The target is a winged helix-turn-helix transcriptional regulator from Actinomycetes, possibly a single domain of it. Its site spans helices, strands and loops, and mixes hydrophobic side chains with charged ones.

Target sequence: MALLALGEGRYRFNALRRRIDGVSERMLSQTLQTLERDGMLTREVLTAIPPRVEYSLTPLGARVAEQLRGLADLLEASVPELQTARDTHERDRG

Starting nanobody: QVKLEESGGGLVQAGRSLRLSCAASEHLSDYDFMGWFRQAPGKERESVAVIVTEDGKTSYADSVKGRFTISRDNAKKTLYLQMNSLKPEDTAVYYCAAYLVPYEGWSSWGQGTQVTVSS

This is the structural model for those sequences.
Amino acid sequence: MALLALGEGRYRFNALRRRIDGVSERMLSQTLQTLERDGMLTREVLTAIPPRVEYSLTPLGARVAEQLRGLADLLEASVPELQTARDTHERDRG
Amino acid sequence: QVKLEESGGGLVQAGRSLRLSCAASEHLSDYDFMGWFRQAPGKERESVAVIVTEDGKTSYADSVKGRFTISRDNAKKTLYLQMNSLKPEDTAVYYCAAYLVPYEGWSSWGQGTQVTVSS
Repeated sequence: MALLALGEGRYRFNALRRRIDGVSERMLSQTLQTLERDGMLTREVLTAIPPRVEYSLTPLGARVAEQLRGLADLLEASVPELQTARDTHERDRG
Repeated sequence: QVKLEESGGGLVQAGRSLRLSCAASEHLSDYDFMGWFRQAPGKERESVAVIVTEDGKTSYADSVKGRFTISRDNAKKTLYLQMNSLKPEDTAVYYCAAYLVPYEGWSSWGQGTQVTVSS
């Protein structure tokens, strides 16, 4: 979810947290540290007086986010098919 | 919360130097920024100098640039402010502060140390 959100553009921490449903401060902080360490995003200090920090994708992160968007789009487009399969399965048990 | 305690303030003549120290109860690298602020009587608290703990990059208010230097000793958990060529307008209470990005604000402050610069 963080990579998909960052595909939309740059975010300050709390703006990103608000963009991602159900993510805690701790979970997001750990995720961003991991993604930064793995080369998927950059934490940029825009100013220090006053502090302004934003997160954005690296070129590698952008390529990964594009693939994840493709998967998310496939899953979203397949919801009717998944519902039908689930409904058929439940009837057949009965 | 980090506990911060400033020391090294005092009365000095204009043109002289003074070094402030800020002892922290936690490792300085646990925070995203460390900084020095000051508040003169009747004025709002203002940023003086900030250090980015990850890479050590420093930034200064225009009024102190070239005269003040922020630095740190991670082993001693201590932040410093070297103040050279002091001017009477540098007279203020100086505060050490710590910043965490998730709070998007300076969340921990020391009690302050008075610096008075006489002409």

Numbering runs sequentially along each chain and follows no antibody scheme. The target presents F13, N14, E25, S29 and E36 on helices, R43, V45, V53 and Y55 on strands, and R12, A48, I49 and P51 on loops. Every structure and outcome here is a computational prediction, with no binding measurement behind it. Each step modifies the best design so far, the incumbent, and is compared with it.

Q: The binder's Y103, in CDR3, only grazes target N14 and E25. What does Y103A do?

A: It is predicted to be very harmful, and the variant cannot be placed reliably on the target. Such light contacts do not explain the loss, though the ring may help shape CDR3. Y103 stays.

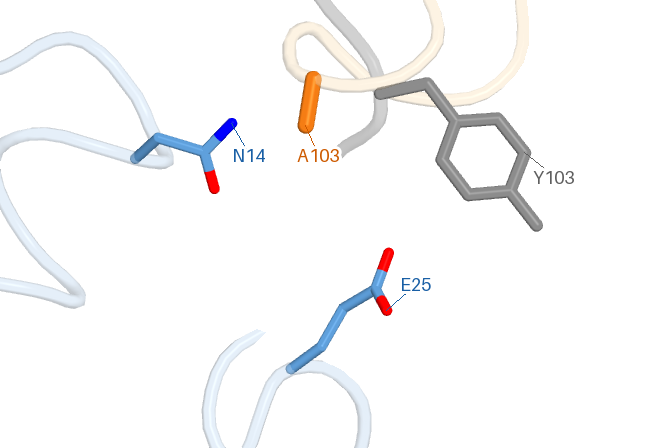
Y103A is overlaid on the earlier design's pose near target N14 and E25, with the old side chain gray, the new one orange and target residues blue. The close-ups each come from a single predicted structure, whose polar contacts are dashed; only those that persist from model to model count as bonds in the text.

Q: V50 in the binder's CDR2 rests against target A48 and I49, and W106 in CDR3 against target P51. How do V50L and W106L fare together?

A: The pair underperforms badly in silico, gives no dependable binding mode and is dropped. Leucine may crowd the target loop at one position or cover too little at the other, but the effects cannot be separated.

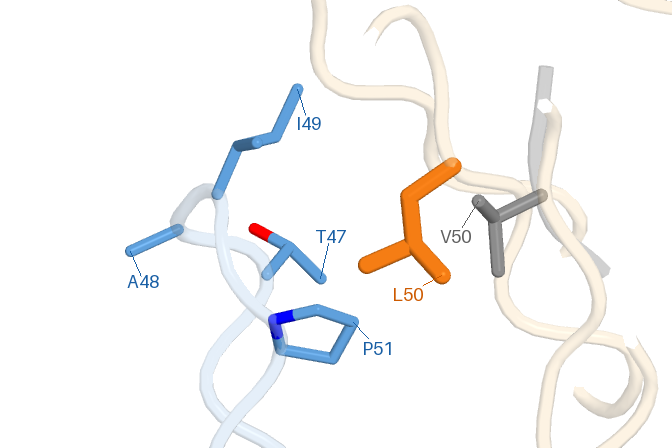
V50L is shown with target T47, A48, I49 and P51.

Q: E54 in CDR2 forms a salt bridge with target R43 but lies near the target's like-charged E36. What follows from the charge reversal E54R?

A: It is expected to enhance affinity, and the variant becomes the incumbent. R54 forms a salt bridge with target E36 and lies against R43 despite their shared charge, while binder V101 gains contact with target Y55. Pairing with E36, along with the packing of a long side chain, probably outweighs the repulsion.

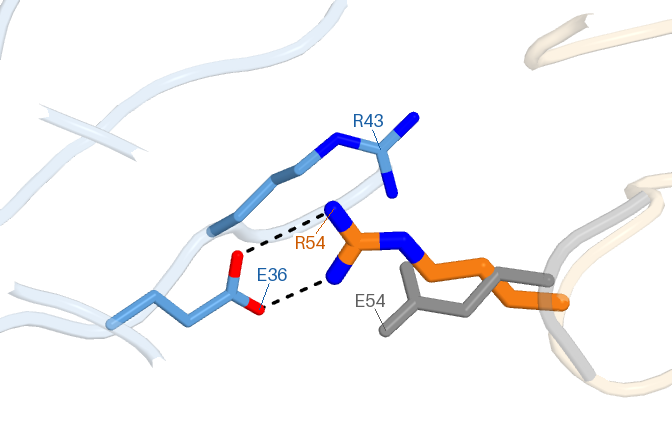
E54R is shown with target E36 and R43.

Q: Binder R54 now pairs with target E36 and leans on R43. What happens with the neutral substitution R54Q?

A: This is expected to be a much weaker binder, so R54 remains. No trustworthy complex emerges, but glutamine cannot form the salt bridge to target E36, which may account for part of the loss.

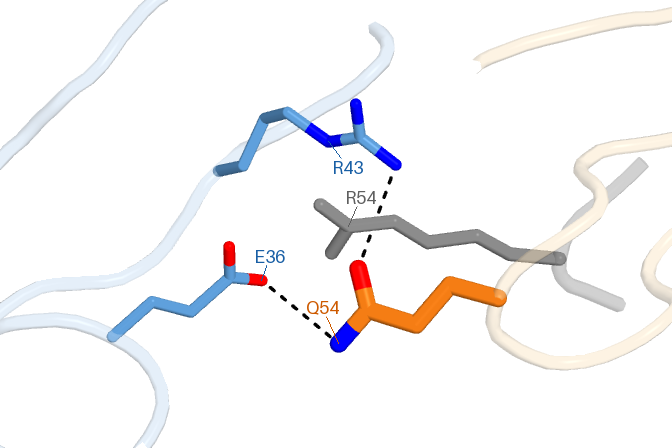
R54Q is shown with target E36 and R43.

Q: V52 in CDR2 touches target V45, and V101 in CDR3 touches target F13, V53 and Y55. What is the effect of V52E with V101I?

A: The combination outperforms the incumbent in silico, and both substitutions are carried forward. E52 still meets target V45, while I101 meets F13, R43 and V53. The backbone of binder P102 gains a hydrogen bond to target N14, although binder F33, S47 and Y103 lose contact with target A48, I49 and E25, respectively. Isoleucine may fill the hydrophobic patch better, but neither substitution can be credited alone.

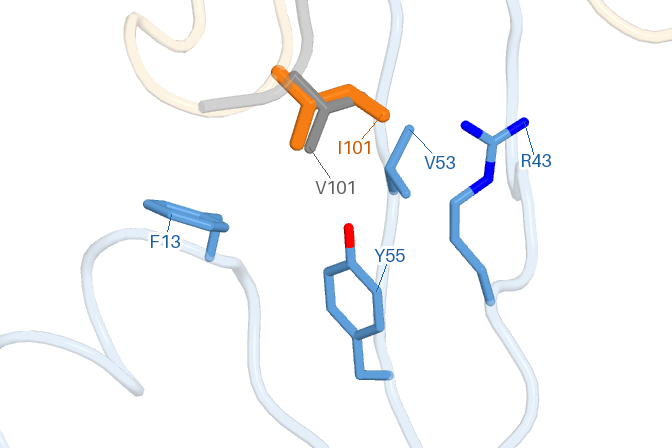
V101I is shown with target F13, R43, V53 and Y55.

Q: D32 in CDR1 makes a salt bridge with target R43. How does the design respond to D32W?

A: The substitution is predicted to be severely damaging and is discarded, with the binder's placement left uncertain. Tryptophan removes the charge that complements target R43 and adds considerable bulk, and either could be responsible.

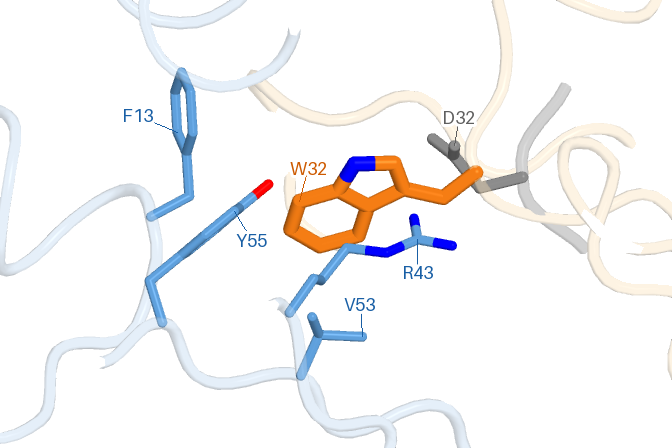
D32W is shown with target F13, R43, V53 and Y55.

Q: Binder E52 sits against target V45, and binder I101 against target F13, R43 and V53. What comes of E52M with I101Y?

A: Together they are expected to reduce affinity sharply, and neither is kept. There is no reliable structure to inspect. Tyrosine may be too large for the space isoleucine occupies, though methionine could share the blame.

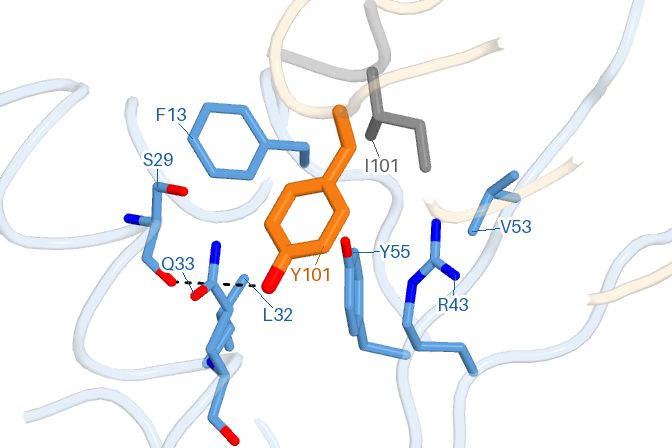
I101Y is shown with target F13, S29, L32, Q33, R43, V53 and Y55.

Q: S59 in CDR2 touches target I49. E104 in CDR3 nestles against target R12 and N14, with a salt bridge to R12 and hydrogen bonds to N14 and the backbone of F13 and N14. What do S59F and E104Y do together?

A: They are predicted to be highly harmful, yielding no convincing complex, and the incumbent stands. Loss of the glutamate's polar network is a plausible cause, although this step does not isolate it.

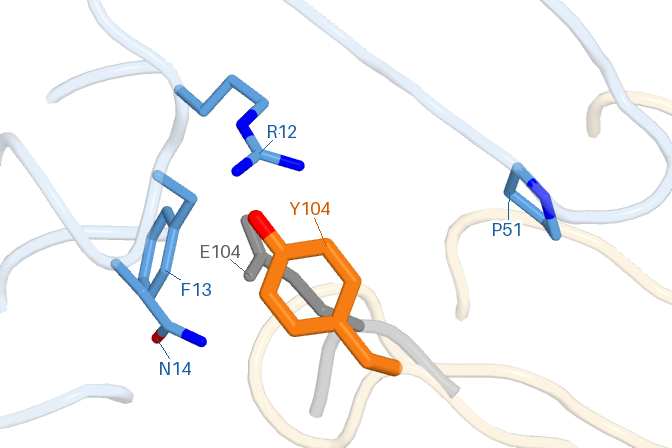
E104Y is shown with target R12, F13, N14 and P51.

Q: Binder R54 bridges to target E36 while sitting beside the positive R43. How does R54D compare?

A: It underperforms by a wide margin in silico, so arginine is retained. D54 forms a salt bridge with target R43 in place of the one with E36, and target I49 trades its contact with binder S59 for one with framework S47. Taken with the glutamate and glutamine results, this suggests that E36 is the more valuable partner here.

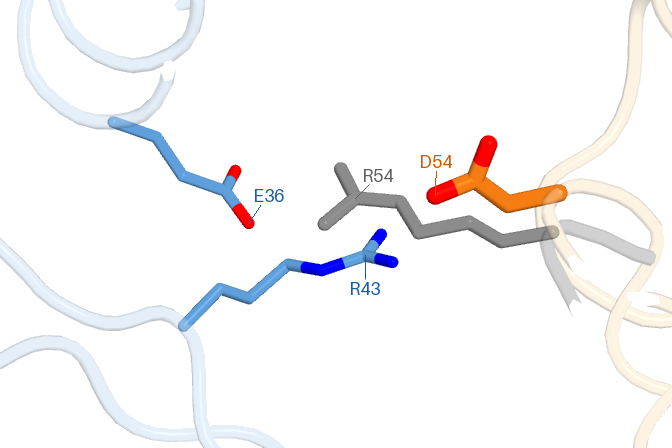
R54D is shown with target E36 and R43.

Q: Binder E104 engages target R12, F13 and N14 through its salt bridge and hydrogen bonds. What about E104Q, similar in shape but uncharged?

A: A weaker binder is expected, and E104 stays. Q104 still rests on target N14, but the salt bridge and hydrogen bonds disappear, as does the bond from binder P102 to N14. Binder S47 regains contact with target I49. The carboxylate seems to matter because it can both pair with arginine and accept backbone hydrogen bonds.

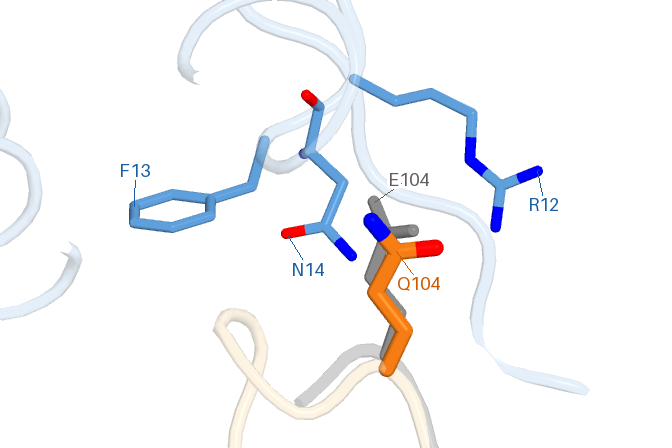
E104Q is shown with target R12, F13 and N14.

Q: Binder I101 contacts target F13, R43 and V53. Does switching to its isomer, I101L, make a difference?

A: It is predicted to be very damaging, and isoleucine is kept. L101 holds on to target R43 and V53 but loses F13, and binder E104 no longer packs against target R12. Branching close to the backbone, which valine and isoleucine share, probably suits this patch.

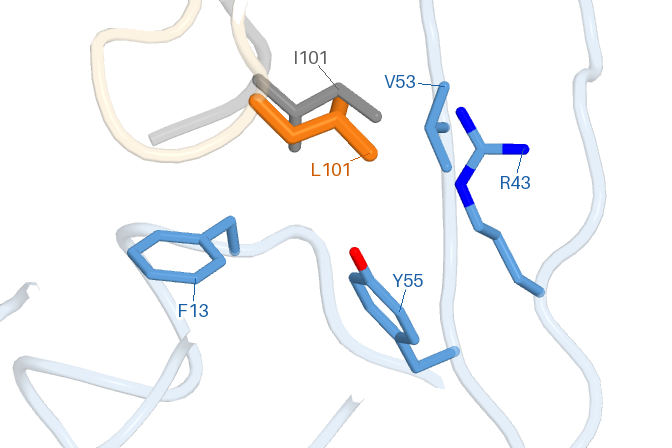
I101L is shown with target F13, R43, V53 and Y55.

Q: P102 in CDR3 lies on target F13, and its backbone hydrogen-bonds to target N14. What does P102Y bring?

A: The variant underperforms in silico and is set aside. Y102 preserves both interactions and also reaches target E25, so the contacts do not explain the decline.

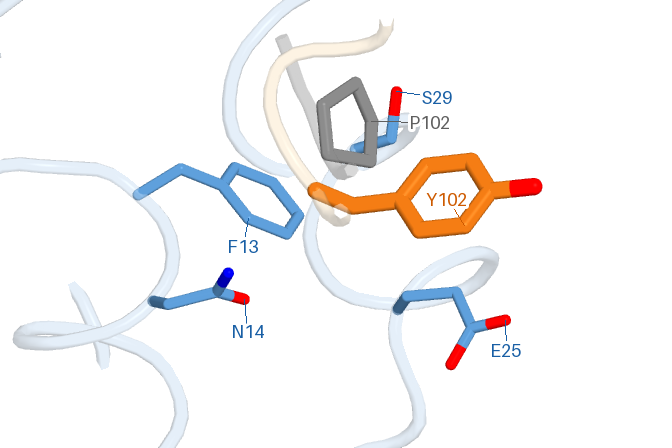
P102Y is shown with target F13, N14, E25 and S29.

Q: Binder E104 reaches target R12 for a salt bridge, and F13 and N14 for hydrogen bonds. How does the shorter, polar E104S fare?

A: A large reduction in affinity is expected, with no well-defined docking, and glutamate remains. Serine presumably lacks both the charge and the reach, which would fit the milder loss with glutamine.

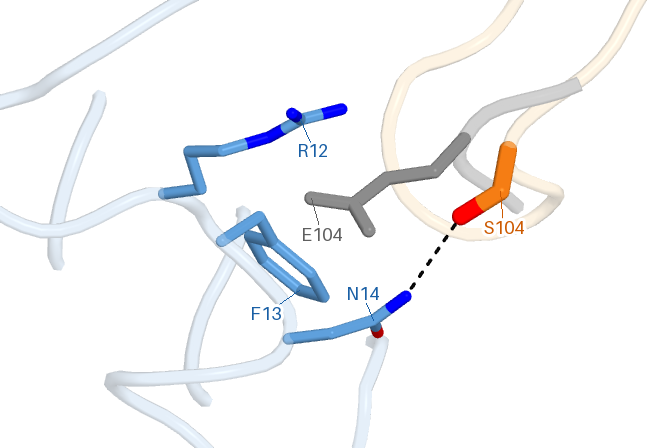
E104S is shown with target R12, F13 and N14.

Q: Binder P102 still has its contact with target F13 and its backbone bond to N14. What results from P102K?

A: It is predicted to be advantageous and joins the incumbent. K102 lies along target F13 and S29 without the bond to N14, and binder Y103 recovers contact with target E25. A slender, flexible chain may fit these helices better than a proline or tyrosine ring. Attraction to E25 could contribute, but no salt bridge is modelled.

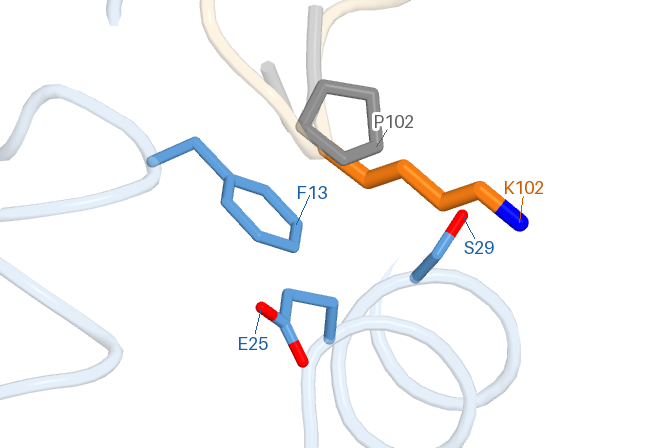
P102K is shown with target F13, E25 and S29.

Q: Y99 in CDR3 rests on target P51. What is the effect of enlarging the ring with Y99W?

A: The substitution is predicted to be harmful, so Y99 stays. W99 touches target P51 and V53, binder E52 gains a salt bridge to target R43, and binder K102 gains a backbone bond to target N14. However, binder V50, E52 and I101 lose their packing against target A48, V45 and R43, respectively. The larger ring may shift the interface at a net cost.

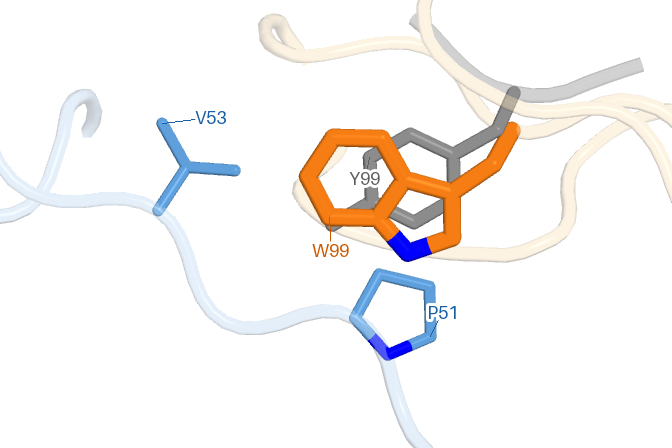
Y99W is shown with target P51 and V53.

Q: F33 in CDR1 spans target V45, P51 and V53. What happens with F33L?

A: The variant is expected to be a far weaker binder and is not adopted. L33 reaches only target P51, although binder S47 picks up target I49. The broad aromatic ring probably covers the two strand valines in a way leucine cannot.

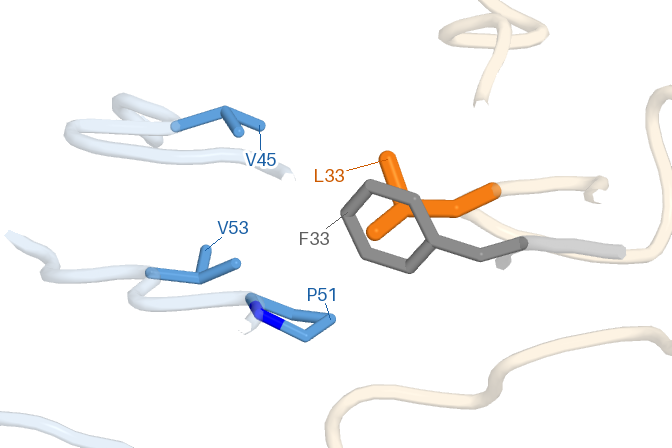
F33L is shown with target V45, P51 and V53.

The best design overall carries V52E, E54R, V101I and P102K. It greatly outperforms the starting nanobody in silico, and its interface is predicted with confidence.

Final sequence: QVKLEESGGGLVQAGRSLRLSCAASEHLSDYDFMGWFRQAPGKERESVAVIETRDGKTSYADSVKGRFTISRDNAKKTLYLQMNSLKPEDTAVYYCAAYLIKYEGWSSWGQGTQVTVSS

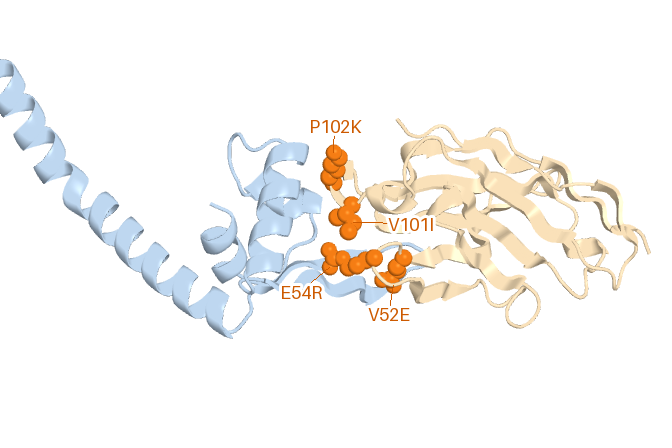
The whole final complex is shown with the target pale blue, the binder pale orange and the side chains that differ from the start as orange spheres.

For this target, the predictions favor a closely fitted hydrophobic center with well-placed charges around it. At the center, they favor aromatic F33 over target V45, P51 and V53, and beta-branched I101 against target F13, R43 and V53. Around it, they favor acidic D32 for target R43, long and basic R54 for target E36, and E104 for target R12 and the neighboring backbone. Lysine is preferred at binder position 102, beside a retained Y103. Binder V50, S59, Y99 and W106 cover the target loop from A48 to P51, and binder E52 meets target V45, though of these only Y99 is tested alone.

The predictions argue against removing those paired charges, shrinking binder F33 or Y103, moving the branch at binder position 101, or putting larger rings at binder positions 32, 99 and 102, even where doing so adds contacts.